User: The target is a seed plant ribosomal protein/NADH dehydrogenase domain-containing protein: MAWRGQLTKNLRELRFLFCQSSPASSSARSFVENNYKELKTLNPKLPILIRECRGTEPQLWVRYAIGAQVLSKGNFGVEKGIRLEGLSEEQIFKALKEFAKL

The starting antibody Fv, numbered sequentially along each chain, is: VH: EVQLVQSGAEVKKPGESLKISCKGSGYNFTDHPIGWVRQMPGKGLEWMGDIDPGESEITYSEKFKVQVTISADKSISTAYLQWSSLKASDTAMYYCARLRDENDSPSLAALDYWGQGTLVTVSS VL: DIVMTQTPLSLSVTPGQPASISCRSSQSSRRNGFEVYMHWYLQKPGQSPQLLIYKDSERFSGVPDRFSGSGSGTDFTLKISRVEAEDVGVYYCSQAFLGDITFGQGTKVEIK

Co-folded model of the target and the binder:
Amino acid sequence: MAWRGQLTKNLRELRFLFCQSSPASSSARSFVENNYKELKTLNPKLPILIRECRGTEPQLWVRYAIGAQVLSKGNFGVEKGIRLEGLSEEQIFKALKEFAKL
Amino acid sequence: EVQLVQSGAEVKKPGESLKISCKGSGYNFTDHPIGWVRQMPGKGLEWMGDIDPGESEITYSEKFKVQVTISADKSISTAYLQWSSLKASDTAMYYCARLRDENDSPSLAALDYWGQGTLVTVSS
Amino acid sequence: DIVMTQTPLSLSVTPGQPASISCRSSQSSRRNGFEVYMHWYLQKPGQSPQLLIYKDSERFSGVPDRFSGSGSGTDFTLKISRVEAEDVGVYYCSQAFLGDITFGQGTKVEIK
């Protein structure tokens, strides 16, 4: 899976937001539990931030490197996000792949 | 020119195993995922899953995830769909199709070239 | 999860007349900053499906310009400006979202 080790080509930061206990965040929690170590090992310089807040809807956010292709306007540091409720772990992985490609 | 050639029709009994194939030619096989689509008699199209032989990634429809196995052998440019134990309800036409490579984006996938189909009949 | 609803399910058209097929998705075409595109396929009698339109409005190689796709949000339309005998078959809309592909139930187009 070559793309998994190339996240810093375009991305500067990942942030996962979710509730520690809600059923709506179940996939996000499981994704982080199963994949954080591998992603961090393959991208040791990439911040991967985990934000647990009571009542927070599950989300994945990325911030792009300066000079990366900009796909949205109005954001310093160009950020994109997706709500993770209703997505499987496989779909969360596909979302990360989409963000990493530009 | 791009071609996907599937293995021939199969007549099977419930409980038997089966592996059908889809051979791609006319393009670099590892540049495009191959998807599998079921069409039950008189019914519409159902995506079953796909395999990206270049990234060694498999995606399954949740409906089919435990029913079939998708694999590929890139040395012979061939994708496979396999059942460990067929049921009568598996009687259908099965197509392979190539995912269009828009920078390997899972959200932009269209099935641009299709195989001729493999009819699988499962009856006692 | 995604439901694709086509209307009509069956369409009988006089040769040379226009035809229009609608597809409504339960998902918006711009979900959470991701583009979600509509694709259209034709399955002629006894044949495999073939790609007609991808990314909402792009005609695939070899597809005549009498076929056009349009739409946004949840509502998309395939139009055939003048139906010919070779256009008969079943038309399917489709979306792909995060690796999941969903097809509409199909619209059968016949010549009357």

Reply: All structures and binding outcomes here are computed predictions, with no measurements behind them.

User: Step one takes heavy aspartate 52 to isoleucine and threonine 59 to alanine. Asp52 grazes target Lys97; Thr59 hydrogen-bonds to target Lys94. Would this bind less well?

Reply: Yes, predicted binding is weaker, and no reliable pose emerges. Removing polar partners for two lysines may be the cost. The start remains the working design.

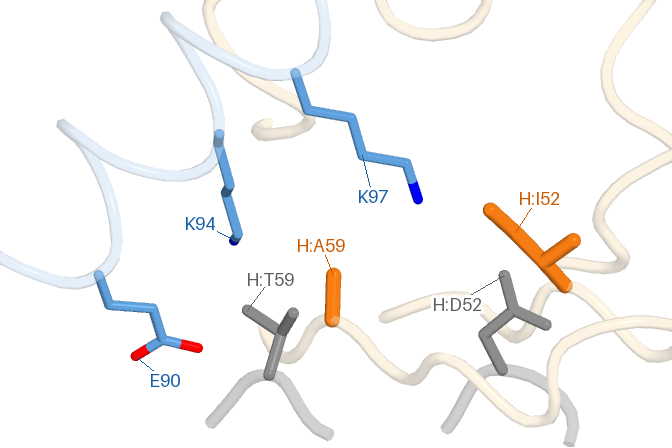
Heavy aspartate 52 to isoleucine and threonine 59 to alanine (old gray, new orange), near target Lys94 and Lys97 (blue). Each close-up shows one of several predicted models, with close polar atoms joined by dashes; the discussion ignores those that don't recur across predictions.

User: Light Asn32 rests against target Ile82 and Arg83. Does asparagine 32 to serine leave affinity intact?

Reply: Yes, predicted affinity holds. Serine loses those contacts, but light Arg31 reaches target Glu85 and Leu87, perhaps compensating. Asparagine stays.

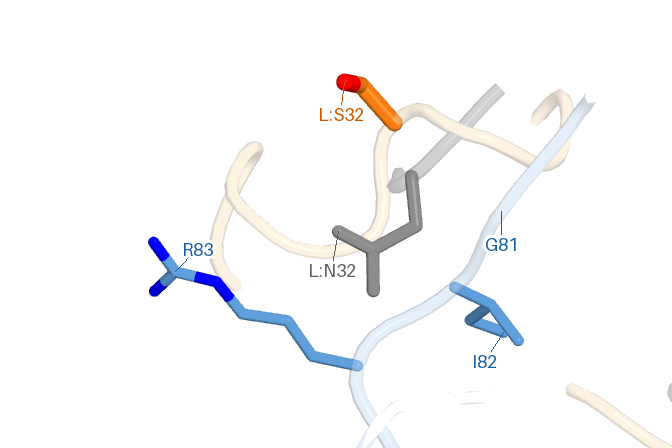
Light asparagine 32 to serine, near target Ile82 and Arg83.

User: Next come heavy glutamate 57 to tyrosine, light asparagine 32 to methionine and light leucine 98 to tyrosine. Glu57 pairs with target Lys97; Leu98 nestles among target Leu87, Gln91, Lys94 and Ala95. Should binding change?

Reply: It is predicted to become far worse, without a trustworthy pose. Lost charge pairing and crowding are plausible causes.

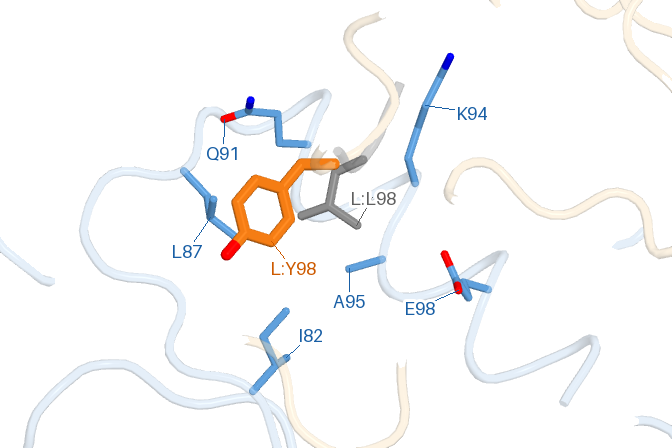
Light leucine 98 to tyrosine, near target Leu87 and Ala95.

User: Light Phe34 touches target Ile82, Ala95, Glu98 and Phe99. Does phenylalanine 34 to isoleucine improve binding?

Reply: Yes, predicted binding improves, and the replacement is kept. Isoleucine retains all but Ala95, while heavy Asp104 gains a salt bridge to target Lys101. A smaller hydrophobic group may fit this largely nonpolar patch better.

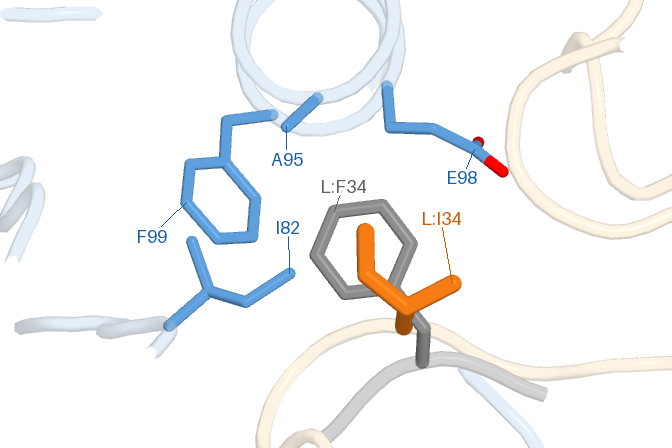
Light phenylalanine 34 to isoleucine, near target Ile82 and Phe99.

User: Would heavy isoleucine 58 to arginine with light phenylalanine 97 to leucine weaken binding? The originals just brush target Glu90 and Leu87, respectively.

Reply: Yes, modelled binding weakens. Neither newcomer holds a contact, though such marginal losses explain little.

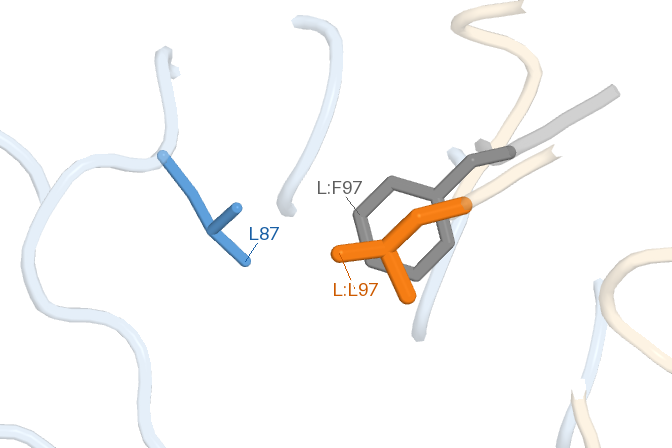
Light phenylalanine 97 to leucine, near target Leu87.

User: Does affinity survive heavy glutamate 55 to leucine, heavy proline 106 to tyrosine and light leucine 98 to aspartate? Glu55 skims the target's N-terminus, Pro106 meets target Lys94 and Glu98, and Leu98 sits as before.

Reply: No, predicted affinity drops sharply, with no dependable pose. Putting a charge in leucine's greasy site may contribute.

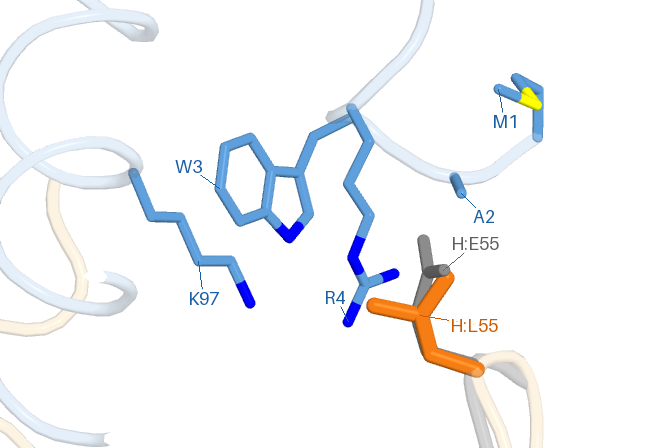
Heavy glutamate 55 to leucine, overlaid on the earlier pose near target Met1, Ala2 and Trp3.

User: Should heavy serine 105 to aspartate with light glutamate 35 to tyrosine change binding? The originals hydrogen-bond to target Glu98 and Ser72, respectively.

Reply: Predicted binding stays about level, and neither is kept. Both bonds vanish, but the pose shifts and heavy Asp52 pairs with target Lys97, possibly offsetting the loss.

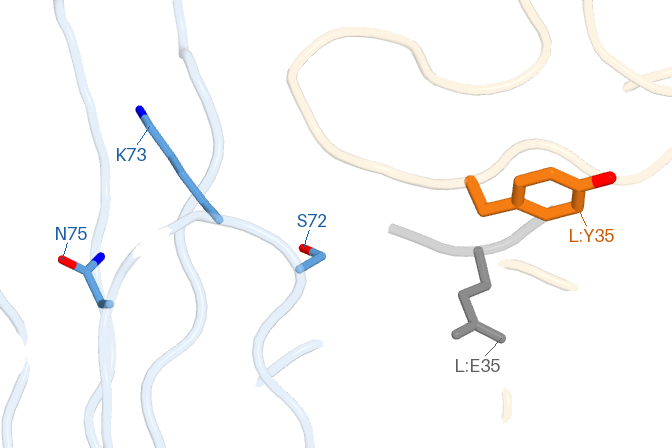
Light glutamate 35 to tyrosine, near target Ser72 and Lys73.

User: Does light serine 29 to glutamine with leucine 98 to methionine improve on the working design? Ser29 has no stable contact; Leu98 lies against target Leu87 and the neighboring helix.

Reply: No, predicted binding declines. Methionine keeps leucine's partners, but light Ile34 loses target Phe99 and the salt bridge to target Lys101 breaks. The longer side chain may disturb the surrounding fit.

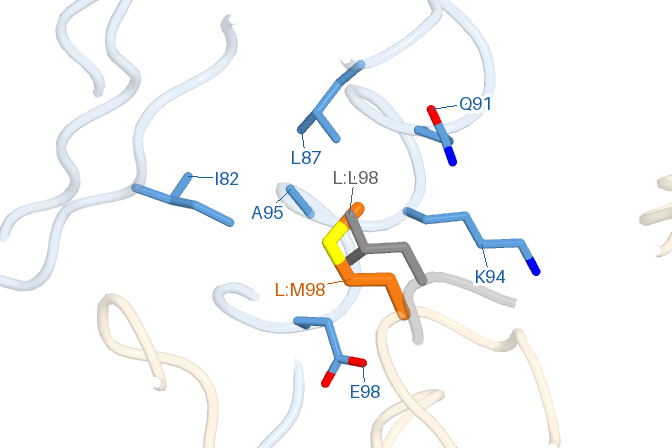
Light leucine 98 to methionine, near target Leu87 and Lys94.

User: Would heavy serine 105 to proline with alanine 109 to glutamine bind less well? Ser105 bonds to target Glu98; Ala109 has no lasting partner.

Reply: No, it is predicted to bind better, and both are kept. Pro105 lies against target Glu98 and Lys101, while Gln109 stays unengaged. Proline may stiffen heavy CDR3 usefully, although this step cannot separate the two.

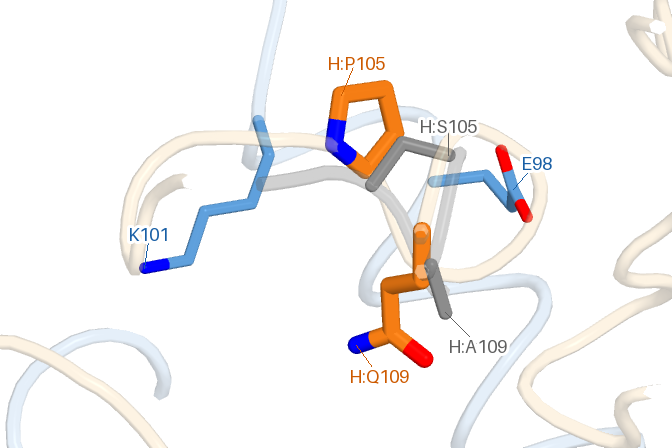
Heavy serine 105 to proline and alanine 109 to glutamine, with target Glu98 and Lys101.

User: Heavy Glu57 now hydrogen-bonds to target Trp3 and forms salt bridges with Arg4 and Lys97. Does glutamate 57 to phenylalanine preserve affinity?

Reply: No, computed affinity drops. The ring settles against target Glu90, Phe93 and Lys94, and heavy Thr59 loses its hydrogen bond. Packing apparently cannot replace charge pairing in this basic region.

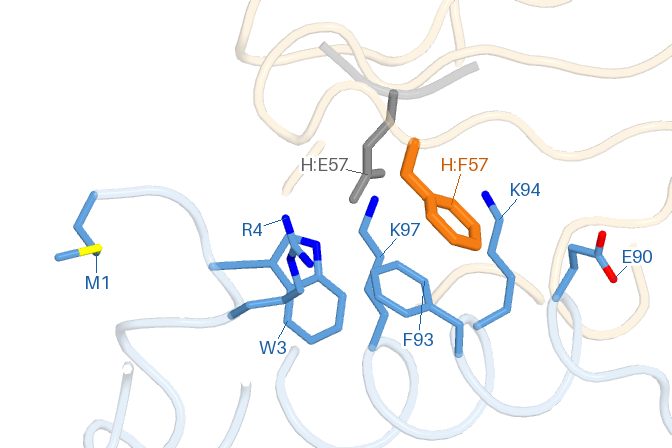
Heavy glutamate 57 to phenylalanine, near target Arg4, Phe93 and Lys97.

User: What should I expect from heavy aspartate 104 to serine, light arginine 30 to asparagine and light leucine 98 to tryptophan? Asp104 grazes target Lys101, Arg30 is unengaged, and Leu98 touches target Leu87 and the helix.

Reply: Much worse predicted binding. Trp98 touches target Ile82 and Leu87 but leaves the helix, and heavy Thr59 releases target Lys94. The indole is probably too bulky, though the other replacements may contribute.

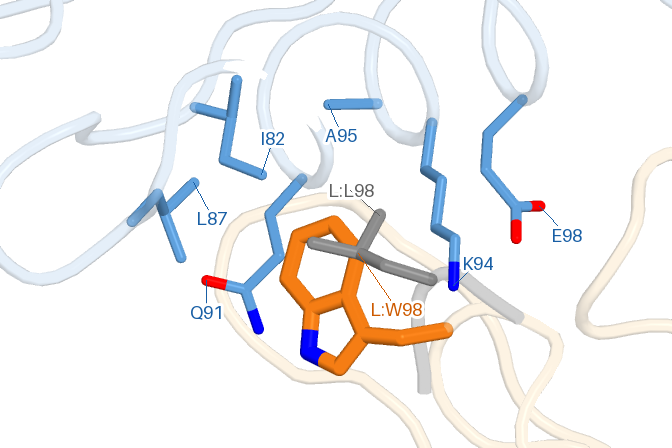
Light leucine 98 to tryptophan, near target Ile82, Leu87 and Lys94.

User: Does light glycine 33 to aspartate with glutamate 35 to proline improve binding? Gly33 skims target Lys80, Gly81 and Ile82; Glu35 now lacks a steady partner.

Reply: Yes, predicted binding improves, and both join the working design. Asp33 leans on target Lys80 and hydrogen-bonds to Gly81 through both backbone and side chain. Light Arg31 pairs backbones with target Arg83, and Pro35 brushes target Glu98. Together, the replacements may align light CDR1 along the target's strand.

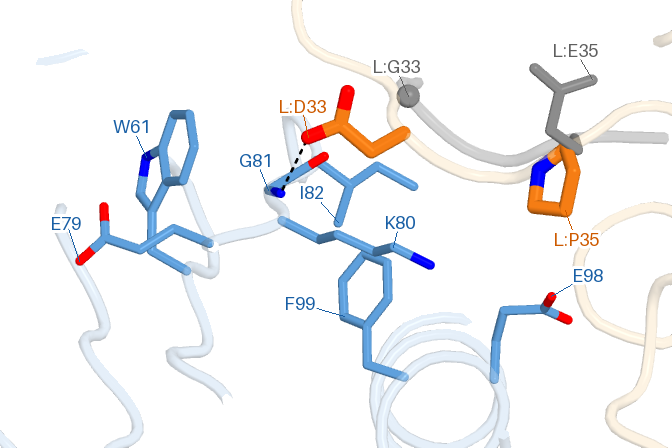
Light glycine 33 to aspartate and glutamate 35 to proline, near target Lys80, Gly81 and Glu98.

User: Would heavy proline 33 to glutamate with light arginine 31 to histidine bind less well? Only Arg31 has a steady partner, target Arg83.

Reply: No, about as well in the prediction; neither is kept. His31 loses the packing but retains the backbone bond, which may matter more.

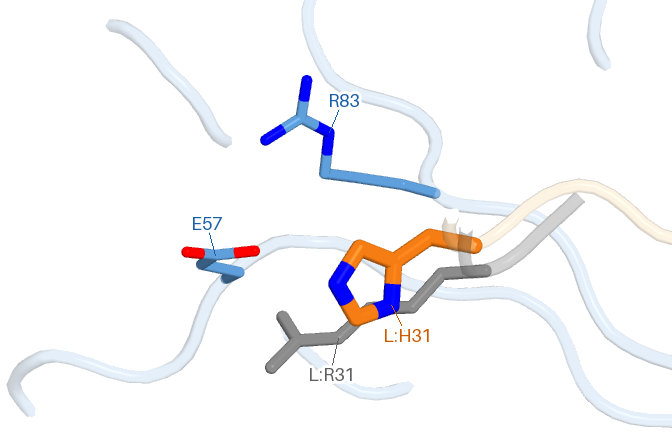
Light arginine 31 to histidine, near target Glu57 and Arg83.

User: Is affinity intact after heavy aspartate 101 to isoleucine, light asparagine 32 to serine and light valine 36 to leucine? Only Asn32 consistently touches the target, at Ile82.

Reply: No, predicted affinity falls. Ser32 still meets target Ile82, though light Ile34 loses it, and the other two remain unengaged. The contacts give no clear cause.

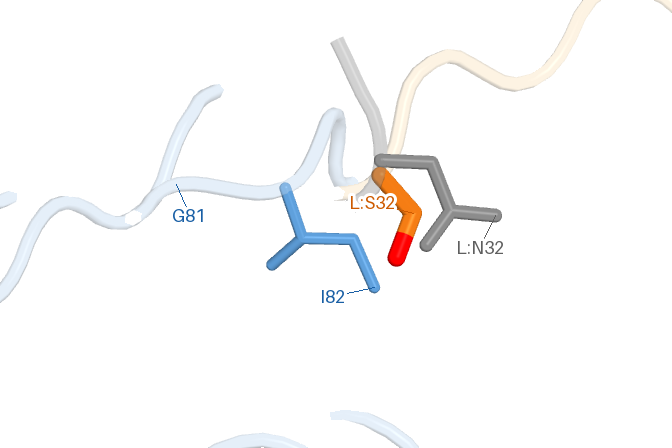
Light asparagine 32 to serine, near target Gly81 and Ile82.

User: Should heavy glutamate 102 to arginine, light serine 28 to glutamate and light arginine 31 to leucine change binding? Glu102 brushes target Lys101, Ser28 is unengaged, and Arg31 holds target Arg83.

Reply: The predicted change is for the better, and all three are kept. Leu31 preserves the backbone bond and packing, the other two add no contacts, and light Arg30 gains a salt bridge to target Glu57. Less positive charge beside target Arg83 may help, but no replacement is isolated.

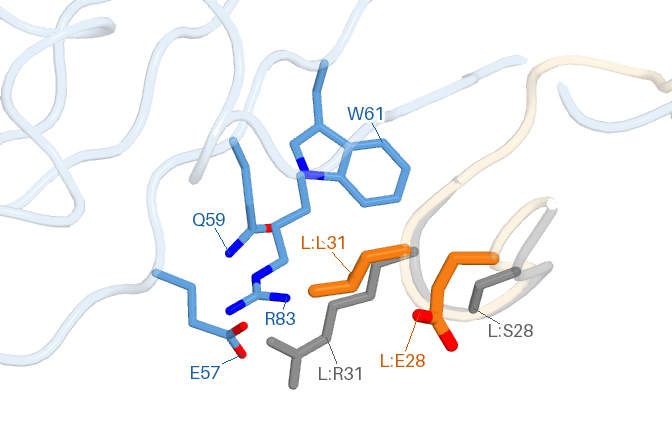
Light arginine 31 to leucine and serine 28 to glutamate, with target Glu57 and Arg83.

User: Do heavy aspartate 104 to tyrosine, heavy proline 106 to lysine and light aspartate 33 to valine improve binding? On the target, Asp104 grazes Lys101, Pro106 meets Lys97 and Glu98, and Asp33 holds Lys80 and Gly81.

Reply: No, predicted binding declines steeply. The pose shifts, and although Tyr104 reaches target Leu71 and Leu102, proline's packing and Asp33's side-chain bond disappear. Heavy Thr59 and Ser107 also lose hydrogen bonds, suggesting a disrupted hold on the helix.

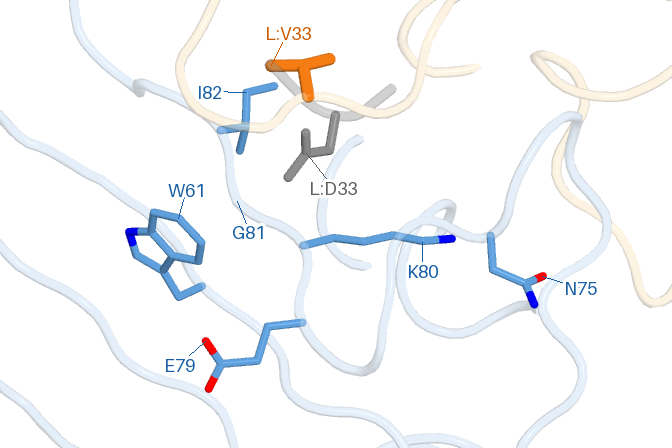
Light aspartate 33 to valine, near target Lys80, Gly81 and Ile82.

User: Would light aspartate 33 to tyrosine alone, at that same Gly81 contact, weaken binding?

Reply: Yes, predicted binding weakens. Tyrosine lies against target Lys80 and Gly81 but loses both hydrogen bonds, suggesting that the strand rewards bonding over bulk.

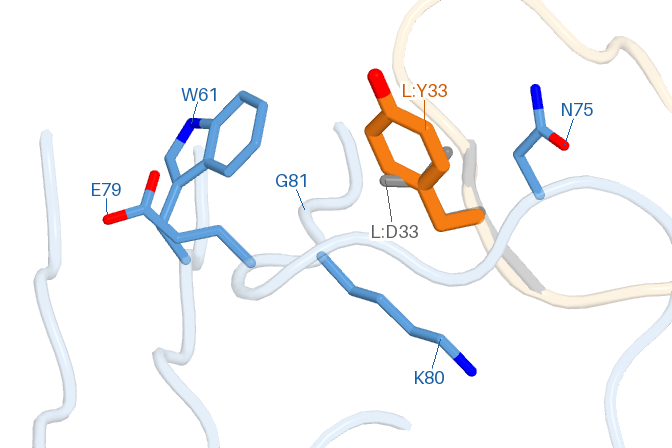
Light aspartate 33 to tyrosine, near target Lys80 and Gly81.

User: Which design is best overall?

Reply: The working design from step fifteen, predicted to bind far better than the start and with a confidently modelled interface: VH: EVQLVQSGAEVKKPGESLKISCKGSGYNFTDHPIGWVRQMPGKGLEWMGDIDPGESEITYSEKFKVQVTISADKSISTAYLQWSSLKASDTAMYYCARLRDRNDPPSLQALDYWGQGTLVTVSS VL: DIVMTQTPLSLSVTPGQPASISCRSSQESRLNDIPVYMHWYLQKPGQSPQLLIYKDSERFSGVPDRFSGSGSGTDFTLKISRVEAEDVGVYYCSQAFLGDITFGQGTKVEIK

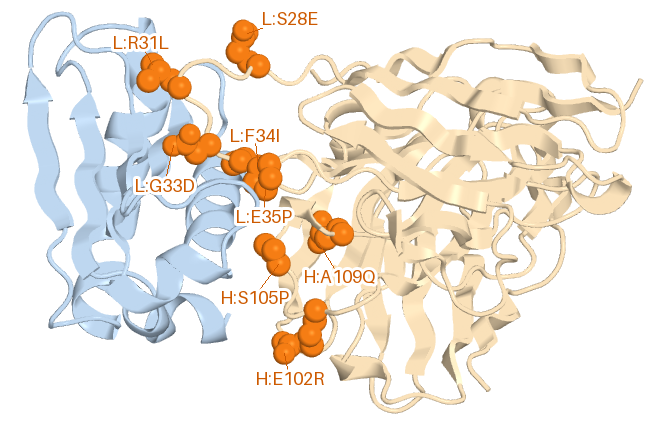
The final complex, with the target pale blue, the binder pale orange and changed side chains as orange spheres.

User: What does this target want from a binder?

Reply: The predictions favor holding both its C-terminal helix and the strand from Lys80 to Arg83.

At the helix, they favor acidic heavy Glu57 and hydrogen-bonding Thr59 facing the target's lysines, with compact heavy Pro105, Pro106 and Ser107 around target Glu98. Between helix and strand, medium aliphatic side chains at light Ile34 and Leu98 cover target Ile82, Leu87, Ala95 and Phe99. Along the strand, they favor backbone pairing by light Leu31 and Asp33, with aspartate's short side chain adding a hydrogen bond.

They disfavor aromatics at heavy 57 and light 33, and prefer isoleucine to phenylalanine at light 34. Every variant replacing light Leu98, heavy Thr59 or heavy Pro106 also fares worse, though always alongside other replacements.